The target is the flagellar assembly factor FliW from Syntrophomonadaceae.

Target sequence: MQLQTAILGEINIDENYIINFPEAIPGFPGENKFVLIPLDDNSPFYYLQSVKTKDLCLIVADPFTFFIDYEIDLDEESLQKLEIIDETTNFTLYCILTIPEDFKKTTANLLGPVIINWDKKIGLQFIAQNSDYTTKHFIFPPSKSENLTAAREGL

Starting minibinder: QVRIRRDPSGKYVFSSSSSSSSSSEELSESELEEFMKLLERVYELYKRLKSEGNPLIAPVEDYN

The two are predicted to dock like this:
Amino acid sequence: MQLQTAILGEINIDENYIINFPEAIPGFPGENKFVLIPLDDNSPFYYLQSVKTKDLCLIVADPFTFFIDYEIDLDEESLQKLEIIDETTNFTLYCILTIPEDFKKTTANLLGPVIINWDKKIGLQFIAQNSDYTTKHFIFPPSKSENLTAAREGL
Amino acid sequence: QVRIRRDPSGKYVFSSSSSSSSSSEELSESELEEFMKLLERVYELYKRLKSEGNPLIAPVEDYN
């Protein structure tokens, strides 16, 4: 099918790759269908593009590329909603990125990963409870100039 | 509840115990530079669309 997007223009997508979000991602009511499109063939970044709304495109990433020890506790309710049965279920976690003007300060929401069951094409955003993760984890190391600026402000 | 992590082979696993520290492979400086360039391109697209009166509904300059 053809899909209108603000970022990529008109694109052709395979309808089999449309992901259903029975419970919309918080902040985006009525957005129940997305498609996941690689930013680049060899990168951990993806467009999570709304099927309904051409101007709604989230940037998500593979969290394990930047946070090798990332782990999250899923509750039974979320496992049931995602229809994740066991480790053999073909599912993937993604973190939503916030990209500011200073893109070196891009942050990842590790508290609320997007989880996709590819066998069923079901997605949801899971918000962890009692987690030490936050919604704003820097994915890039601080620059030397940032360290110098922080030292001045500390004085 | 079920703890999900990713093993060194890239497979998702359910963990019943804490994983010990494993040898971690850090991103190289060339990989980081490549990723930064990709995200710089995304930000420039956001900025262009905003200037054309078609701002994206996305977390670009979000938060607090």

All structures here are computer models, and every effect on binding is predicted from them rather than measured.

R3Y+L27W+P55E: predicted impairment of binding to the target. Binder Tyr3 still lies against target Glu71 and Asp73 but cannot form arginine's salt bridges. Binder Trp27 gains a hydrogen bond to the backbone of target Thr65 while giving up leucine's contact with Phe66. Either loss could contribute, and the starting design is kept.

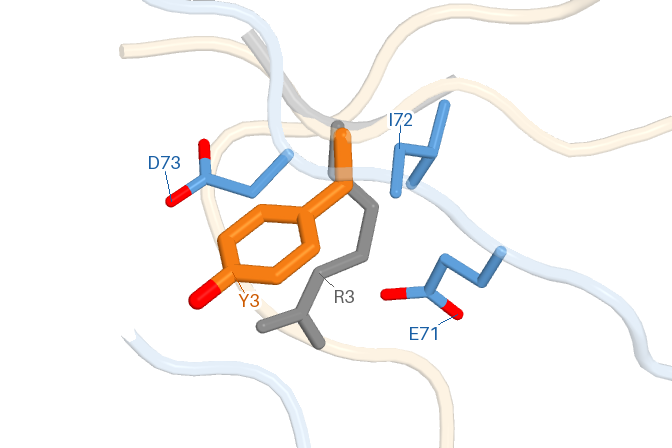
R3Y beside target Glu71 and Asp73, with the old side chain gray, the new one orange and target residues blue. Dashes in these pictures mark polar contacts in a single prediction; only those that persist from model to model count as bonds in the text.

The V13I+F14Y+F35R+A58Y variant is expected to bind far more weakly than the starting design. No reliable bound arrangement emerges, so only the old contacts offer clues. Binder Phe35 normally sits among target Phe45, Phe66 and Phe140, where a charged arginine would plausibly be costly to bury.

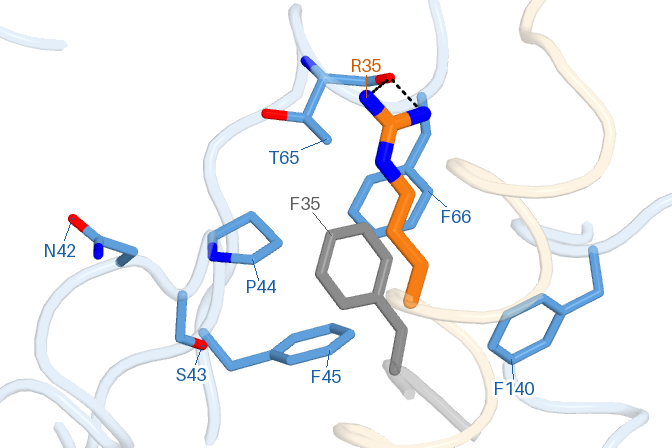
F35R with target Phe45, Phe66 and Phe140.

V2T+F14M+F35Y+Y63N is predicted to leave the binder about as potent as before, and is not carried forward. Binder Thr2 preserves the backbone hydrogen bond to target Leu74, and binder Tyr35 keeps the aromatic contacts. Binder Met14 adds target Ile84 to phenylalanine's partners, so the interface is largely conserved.

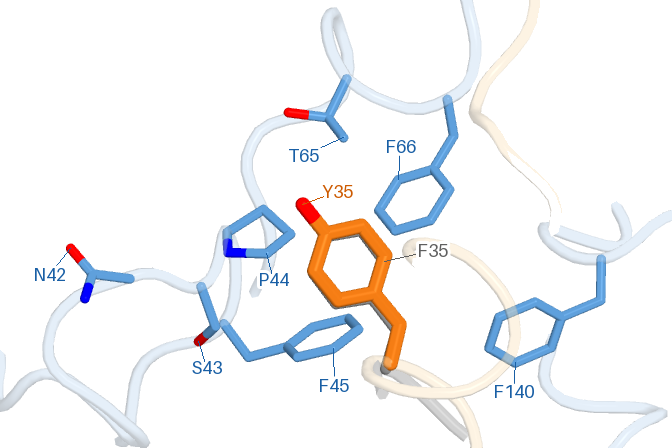
F35Y among target Pro44, Phe45, Phe66 and Phe140.

Given R3K+V13A+E40R+E61K, the binder is predicted to bind worse than the starting design. Binder Lys3 retains both salt bridges but no longer rests against target Asp73, and the binder's tail loosens at target Asp55 and Leu58. These small differences single out no cause.

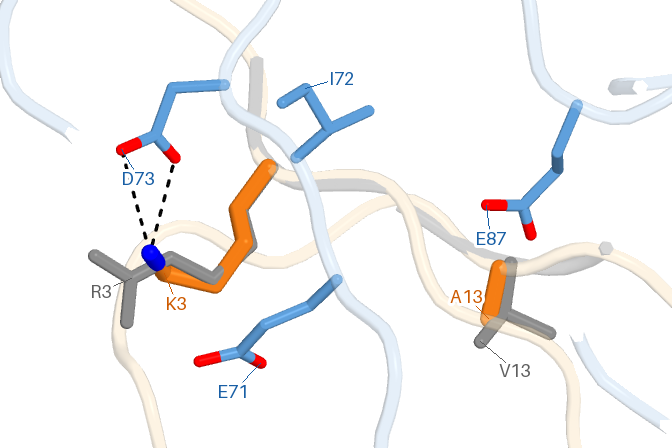
R3K+V13A with target Glu71, Asp73 and Glu87.

For predicted binding, V2T+E34R+F35Y+L45K is beneficial, giving the best design so far. Binder Glu34 puts a negative charge beside target Asp40, whereas arginine forms a salt bridge there and hydrogen-bonds to the backbone of Asn42. Binder Lys45 newly reaches target Ile7 and Tyr47. Since V2T and F35Y also appear in an earlier neutral design, E34R and L45K are the likelier contributors.

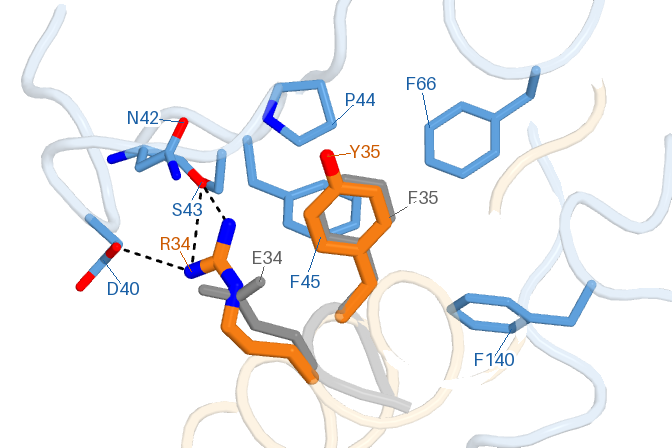
F35Y+E34R with target Asp40, Asn42 and Phe45.

Benchmarked against the best design so far, the S24G+A58M+P59N variant ranks higher for predicted binding and replaces it. Binder Met58 reaches target Ile59 and Ile99, a hydrophobic surface that alanine misses. Binder Asn59 trades proline's contact with target Leu58 for one with Thr98 and a hydrogen bond to the Ile99 backbone. Together they probably anchor the tail more firmly.

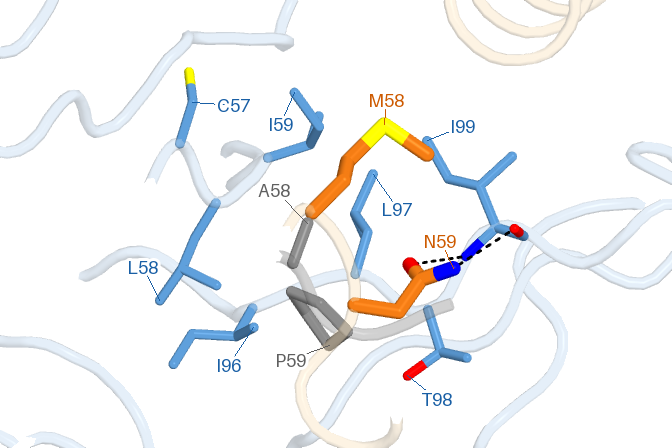
P59N+A58M with target Ile59, Thr98 and Ile99.

R3Q+I4F+Y35H+K47R: predicted impairment relative to the best design so far. The binder's first strand loses its salt bridges and its backbone hydrogen bonds to target Ile72 and Leu74, perhaps because binder Phe4 is too bulky for isoleucine's place. Binder His35 also offers a smaller, more polar ring to the target's phenylalanine cluster.

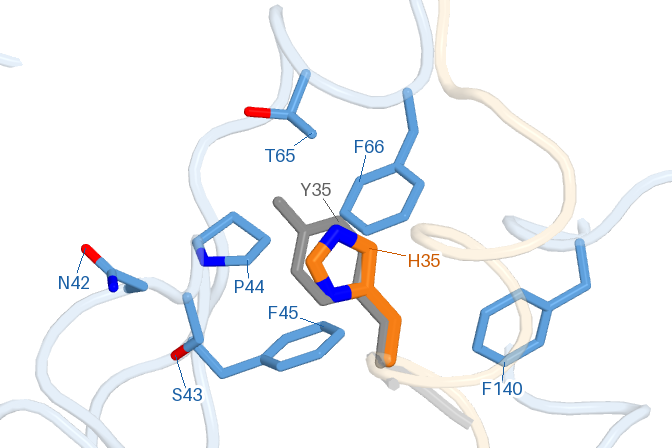
Y35H with target Phe45, Phe66 and Phe140.

The F14N+S18W+L32F variant is expected to bind on par with the best design so far, which stays. Binder Phe32 meets target Phe140 and Pro141 just as leucine does, and binder Trp18 finds no lasting partner. Binder Asn14 sheds most of phenylalanine's contacts, suggesting that they are dispensable here.

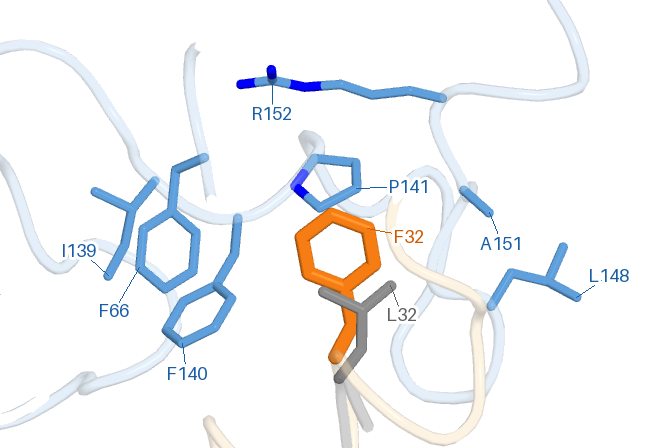
L32F beside target Phe140 and Pro141.

R6Q+E33R+R34K+I57M is expected to render the binder neither more nor less potent, and is set aside. Binder Lys34 preserves the salt bridge to target Asp40, while binder Met57 keeps the backbone bonds to target Asp55 and Cys57. Binder Gln6 loses the bridge to target Asp62, with no evident net cost in this combination.

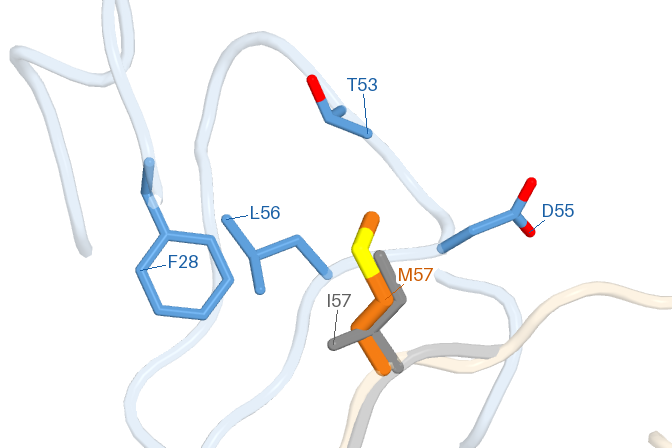
I57M with target Asp55 and Leu56.

If the best design so far is given R34N+Y35F+E40D+Y63H, it is predicted to bind worse. Uncharged binder Asn34 forfeits the salt bridge to target Asp40, and the tail rearranges, taking binder Met58 off target Ile99. Binder Phe35 keeps tyrosine's contacts, making it a less likely cause.

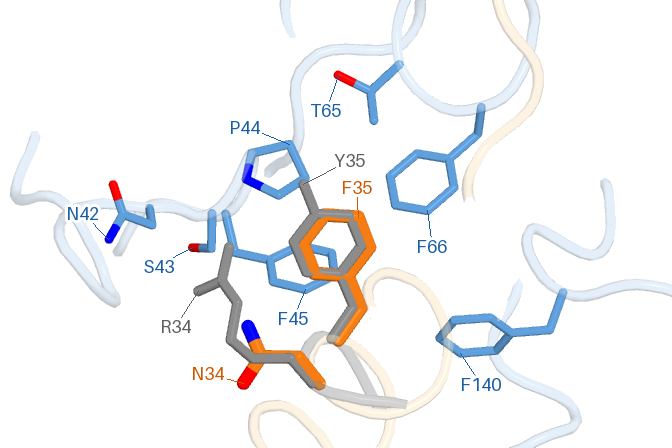
Y35F+R34N with target Asn42, Phe45 and Phe66.

For modelled binding, R3Y+V13I+F14M+M36Q is beneficial, and all four changes are carried forward. Flexible binder Met14 adds a contact with target Ile84, binder Gln36 adds target Lys104, and the first strand gains contacts with target Leu79 and Leu93. This closer fit may outweigh the salt bridges lost at binder position 3. However, R3Y, V13I and F14M each appear in earlier designs that bring no gain, so no single change earns the credit.

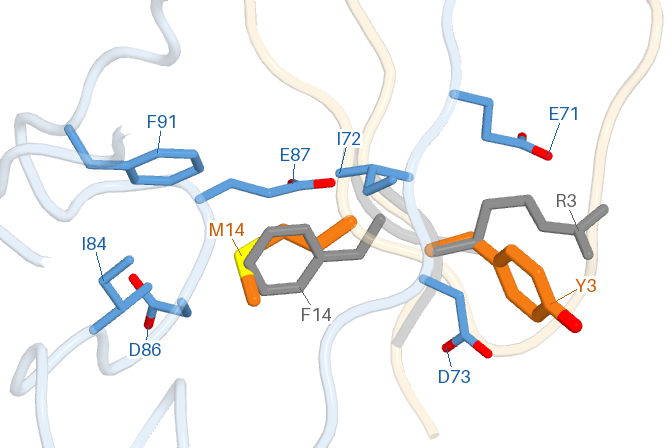
F14M+R3Y with target Glu71, Asp73, Ile84 and Phe91.

Compared with this new best design, the R6E+I13V+M14L+L56F variant ranks lower for predicted binding. Reversing the charge at binder position 6 removes the salt bridge to target Asp62. The strands also rearrange: binder Leu14 now pairs with the backbone of target Ile72, while binder Thr2 loses its bond to target Leu74. The extra contacts of binder Phe56 apparently do not compensate.

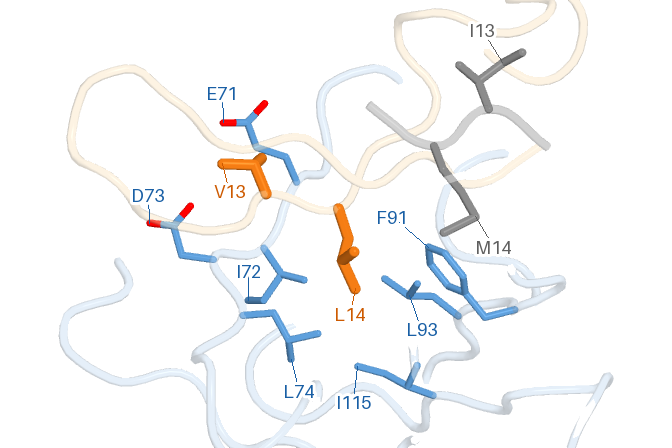
M14L+I13V with target Glu71, Ile72 and Phe91, the old binder superimposed on the new pose.

Q1M+R6F+S19R+V42F: predicted severe impairment of binding. Binder Val42 fits against target Leu39 and Ile59, whereas the larger phenylalanine leaves Leu39 and extends to Ile7, Tyr47 and Ile99. The binder moves, and its bonds to target Asp62 and Leu74 disappear. Crowding beneath the helix is one possible cause.

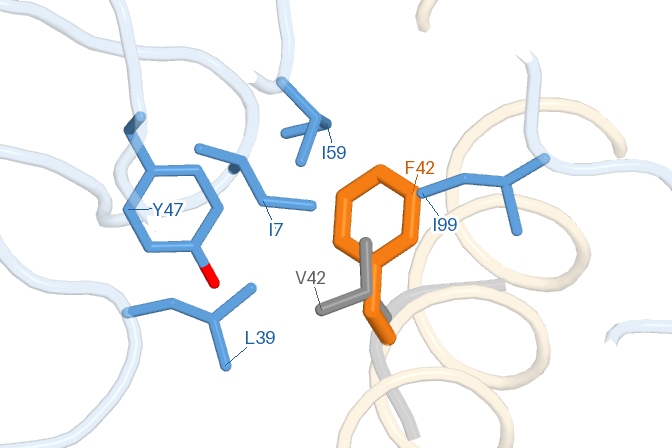
V42F among target Ile7, Leu39, Tyr47 and Ile59.

The Y3M+R5Q+G24E+L32W variant is expected to show weaker binding than the best design so far. Binder Trp32 adds a contact with target Phe66, but binder positions 3 and 5 both let go of target Glu71. The binder settles differently, without its first strand's backbone bonds to target Ile72 and Leu74, which probably costs more than the larger ring gains.

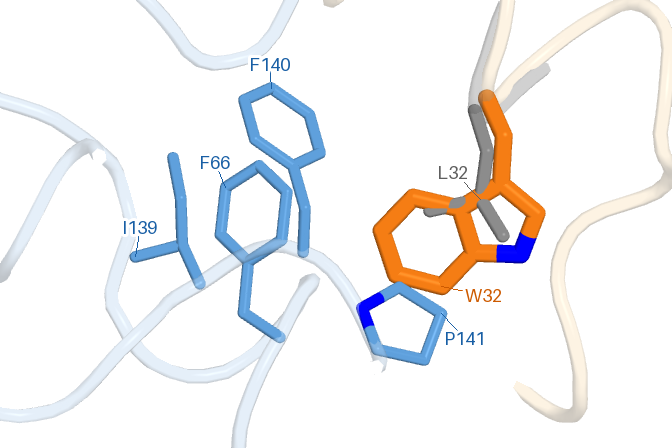
L32W with target Phe66, Phe140 and Pro141.

S21Y+L32Y+Y43D+L56E is predicted to render the binder far less potent. Binder Tyr43 spans target Ile99, Pro100 and Glu101; the short aspartate retains only Ile99 and may be repelled by Glu101. Binder Glu56 likewise loses leucine's contact with acidic target Asp55, and the binder shifts position.

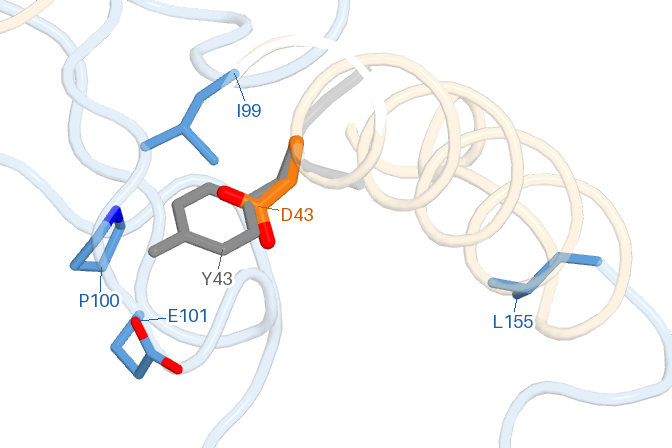
Y43D beside target Ile99, Pro100 and Glu101.

With Y12F+Q36E+P55A+V60N, the binder is expected to bind far worse. Binder Phe12 keeps tyrosine's ring contacts but lacks the hydroxyl that bonds to the backbone of target Leu93. The salt bridge from binder Glu61 to target Lys136 also disappears. These losses may matter, though they do not clearly explain so large a drop.

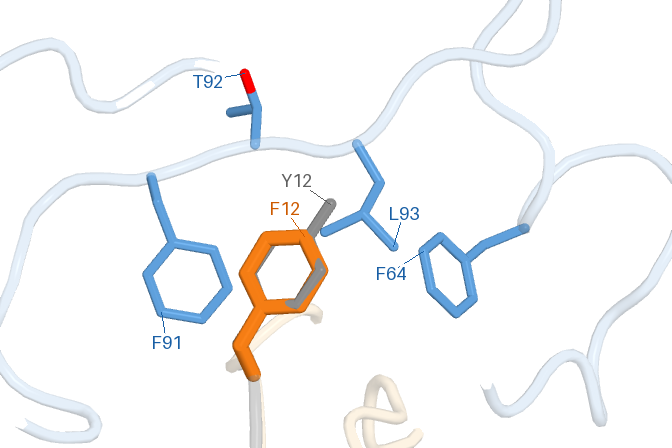
Y12F with target Phe64, Phe91 and Leu93.

For computed binding, I4F+L32M+Q36Y+I57F is strongly detrimental. Binder Ile4 nestles among target Leu74, Phe91 and Leu93, but phenylalanine keeps only Phe91, and the displaced strand loses its backbone pairing. Both designs containing I4F lose this pairing, which suggests a size limit, although neither isolates the change.

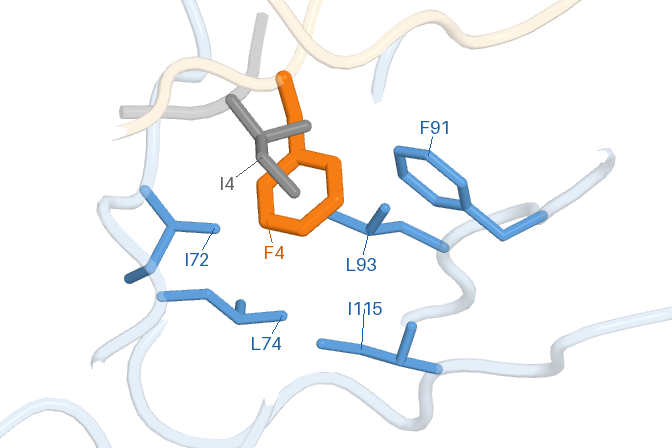
I4F among target Ile72, Leu74, Phe91 and Leu93.

Against the best design so far, the R6K+E40H+V42Y+Y63Q variant ranks far lower for predicted binding. Binder Tyr42 reaches the same target residues as the earlier phenylalanine, and the binder again moves, consistent with crowding. Yet both designs also replace binder Arg6 and lose its bridge to target Asp62, so the effects cannot be separated.

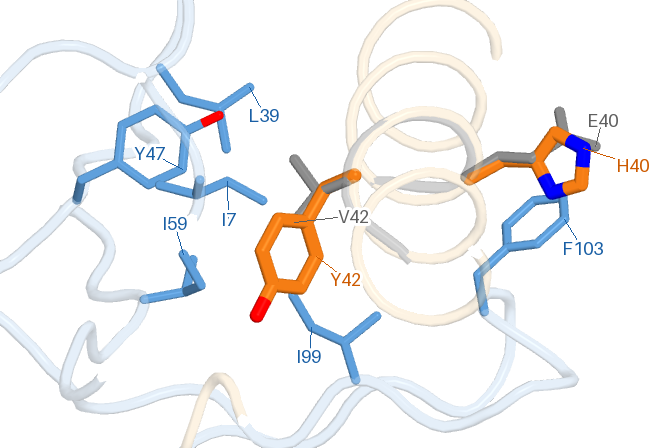
V42Y+E40H with target Tyr47, Ile59, Ile99 and Phe103.

The best design overall, predicted to bind far better than the start, carries V2T+R3Y+V13I+F14M+S24G+E34R+F35Y+M36Q+L45K+A58M+P59N.

Final sequence: QTYIRRDPSGKYIMSSSSSSSSSGEELSESELERYQKLLERVYEKYKRLKSEGNPLIMNVEDYN

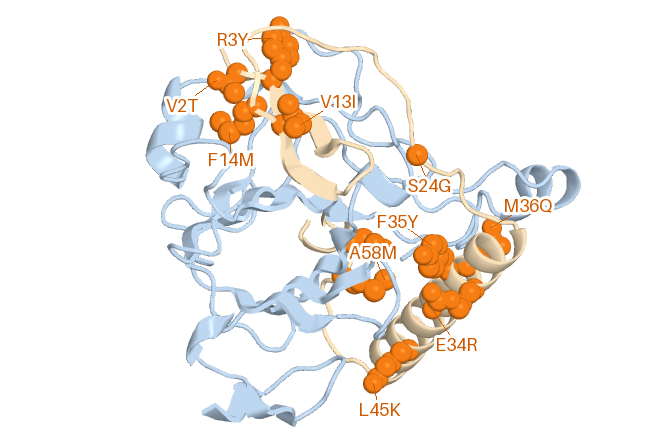
The final complex, with the target pale blue, the binder pale orange and side chains that differ from the start as orange spheres.

The predictions favor a binder whose first strand pairs, through positions 2 and 4, with the backbone of target Leu74 and Ile72. Nearby, they favor binder Ile4 as a compact hydrophobic anchor and binder Tyr12 for both its ring and its hydroxyl, while position 14 appears more tolerant.

Along the binder's helix, the preferred pattern is arginine or lysine at 34 facing target Asp40, phenylalanine or tyrosine at 35 in the aromatic cluster, a small hydrophobic residue at 42, tyrosine at 43 and lysine at 45. In the tail, it is backbone pairing at 57, with binder Met58 and Asn59 engaging the target around Ile99.

The predictions disfavor designs with aromatic rings at binder positions 4 or 42, arginine at 35, or acidic residues at 43 and 56. Because every design combines several changes, each of these preferences remains an inference.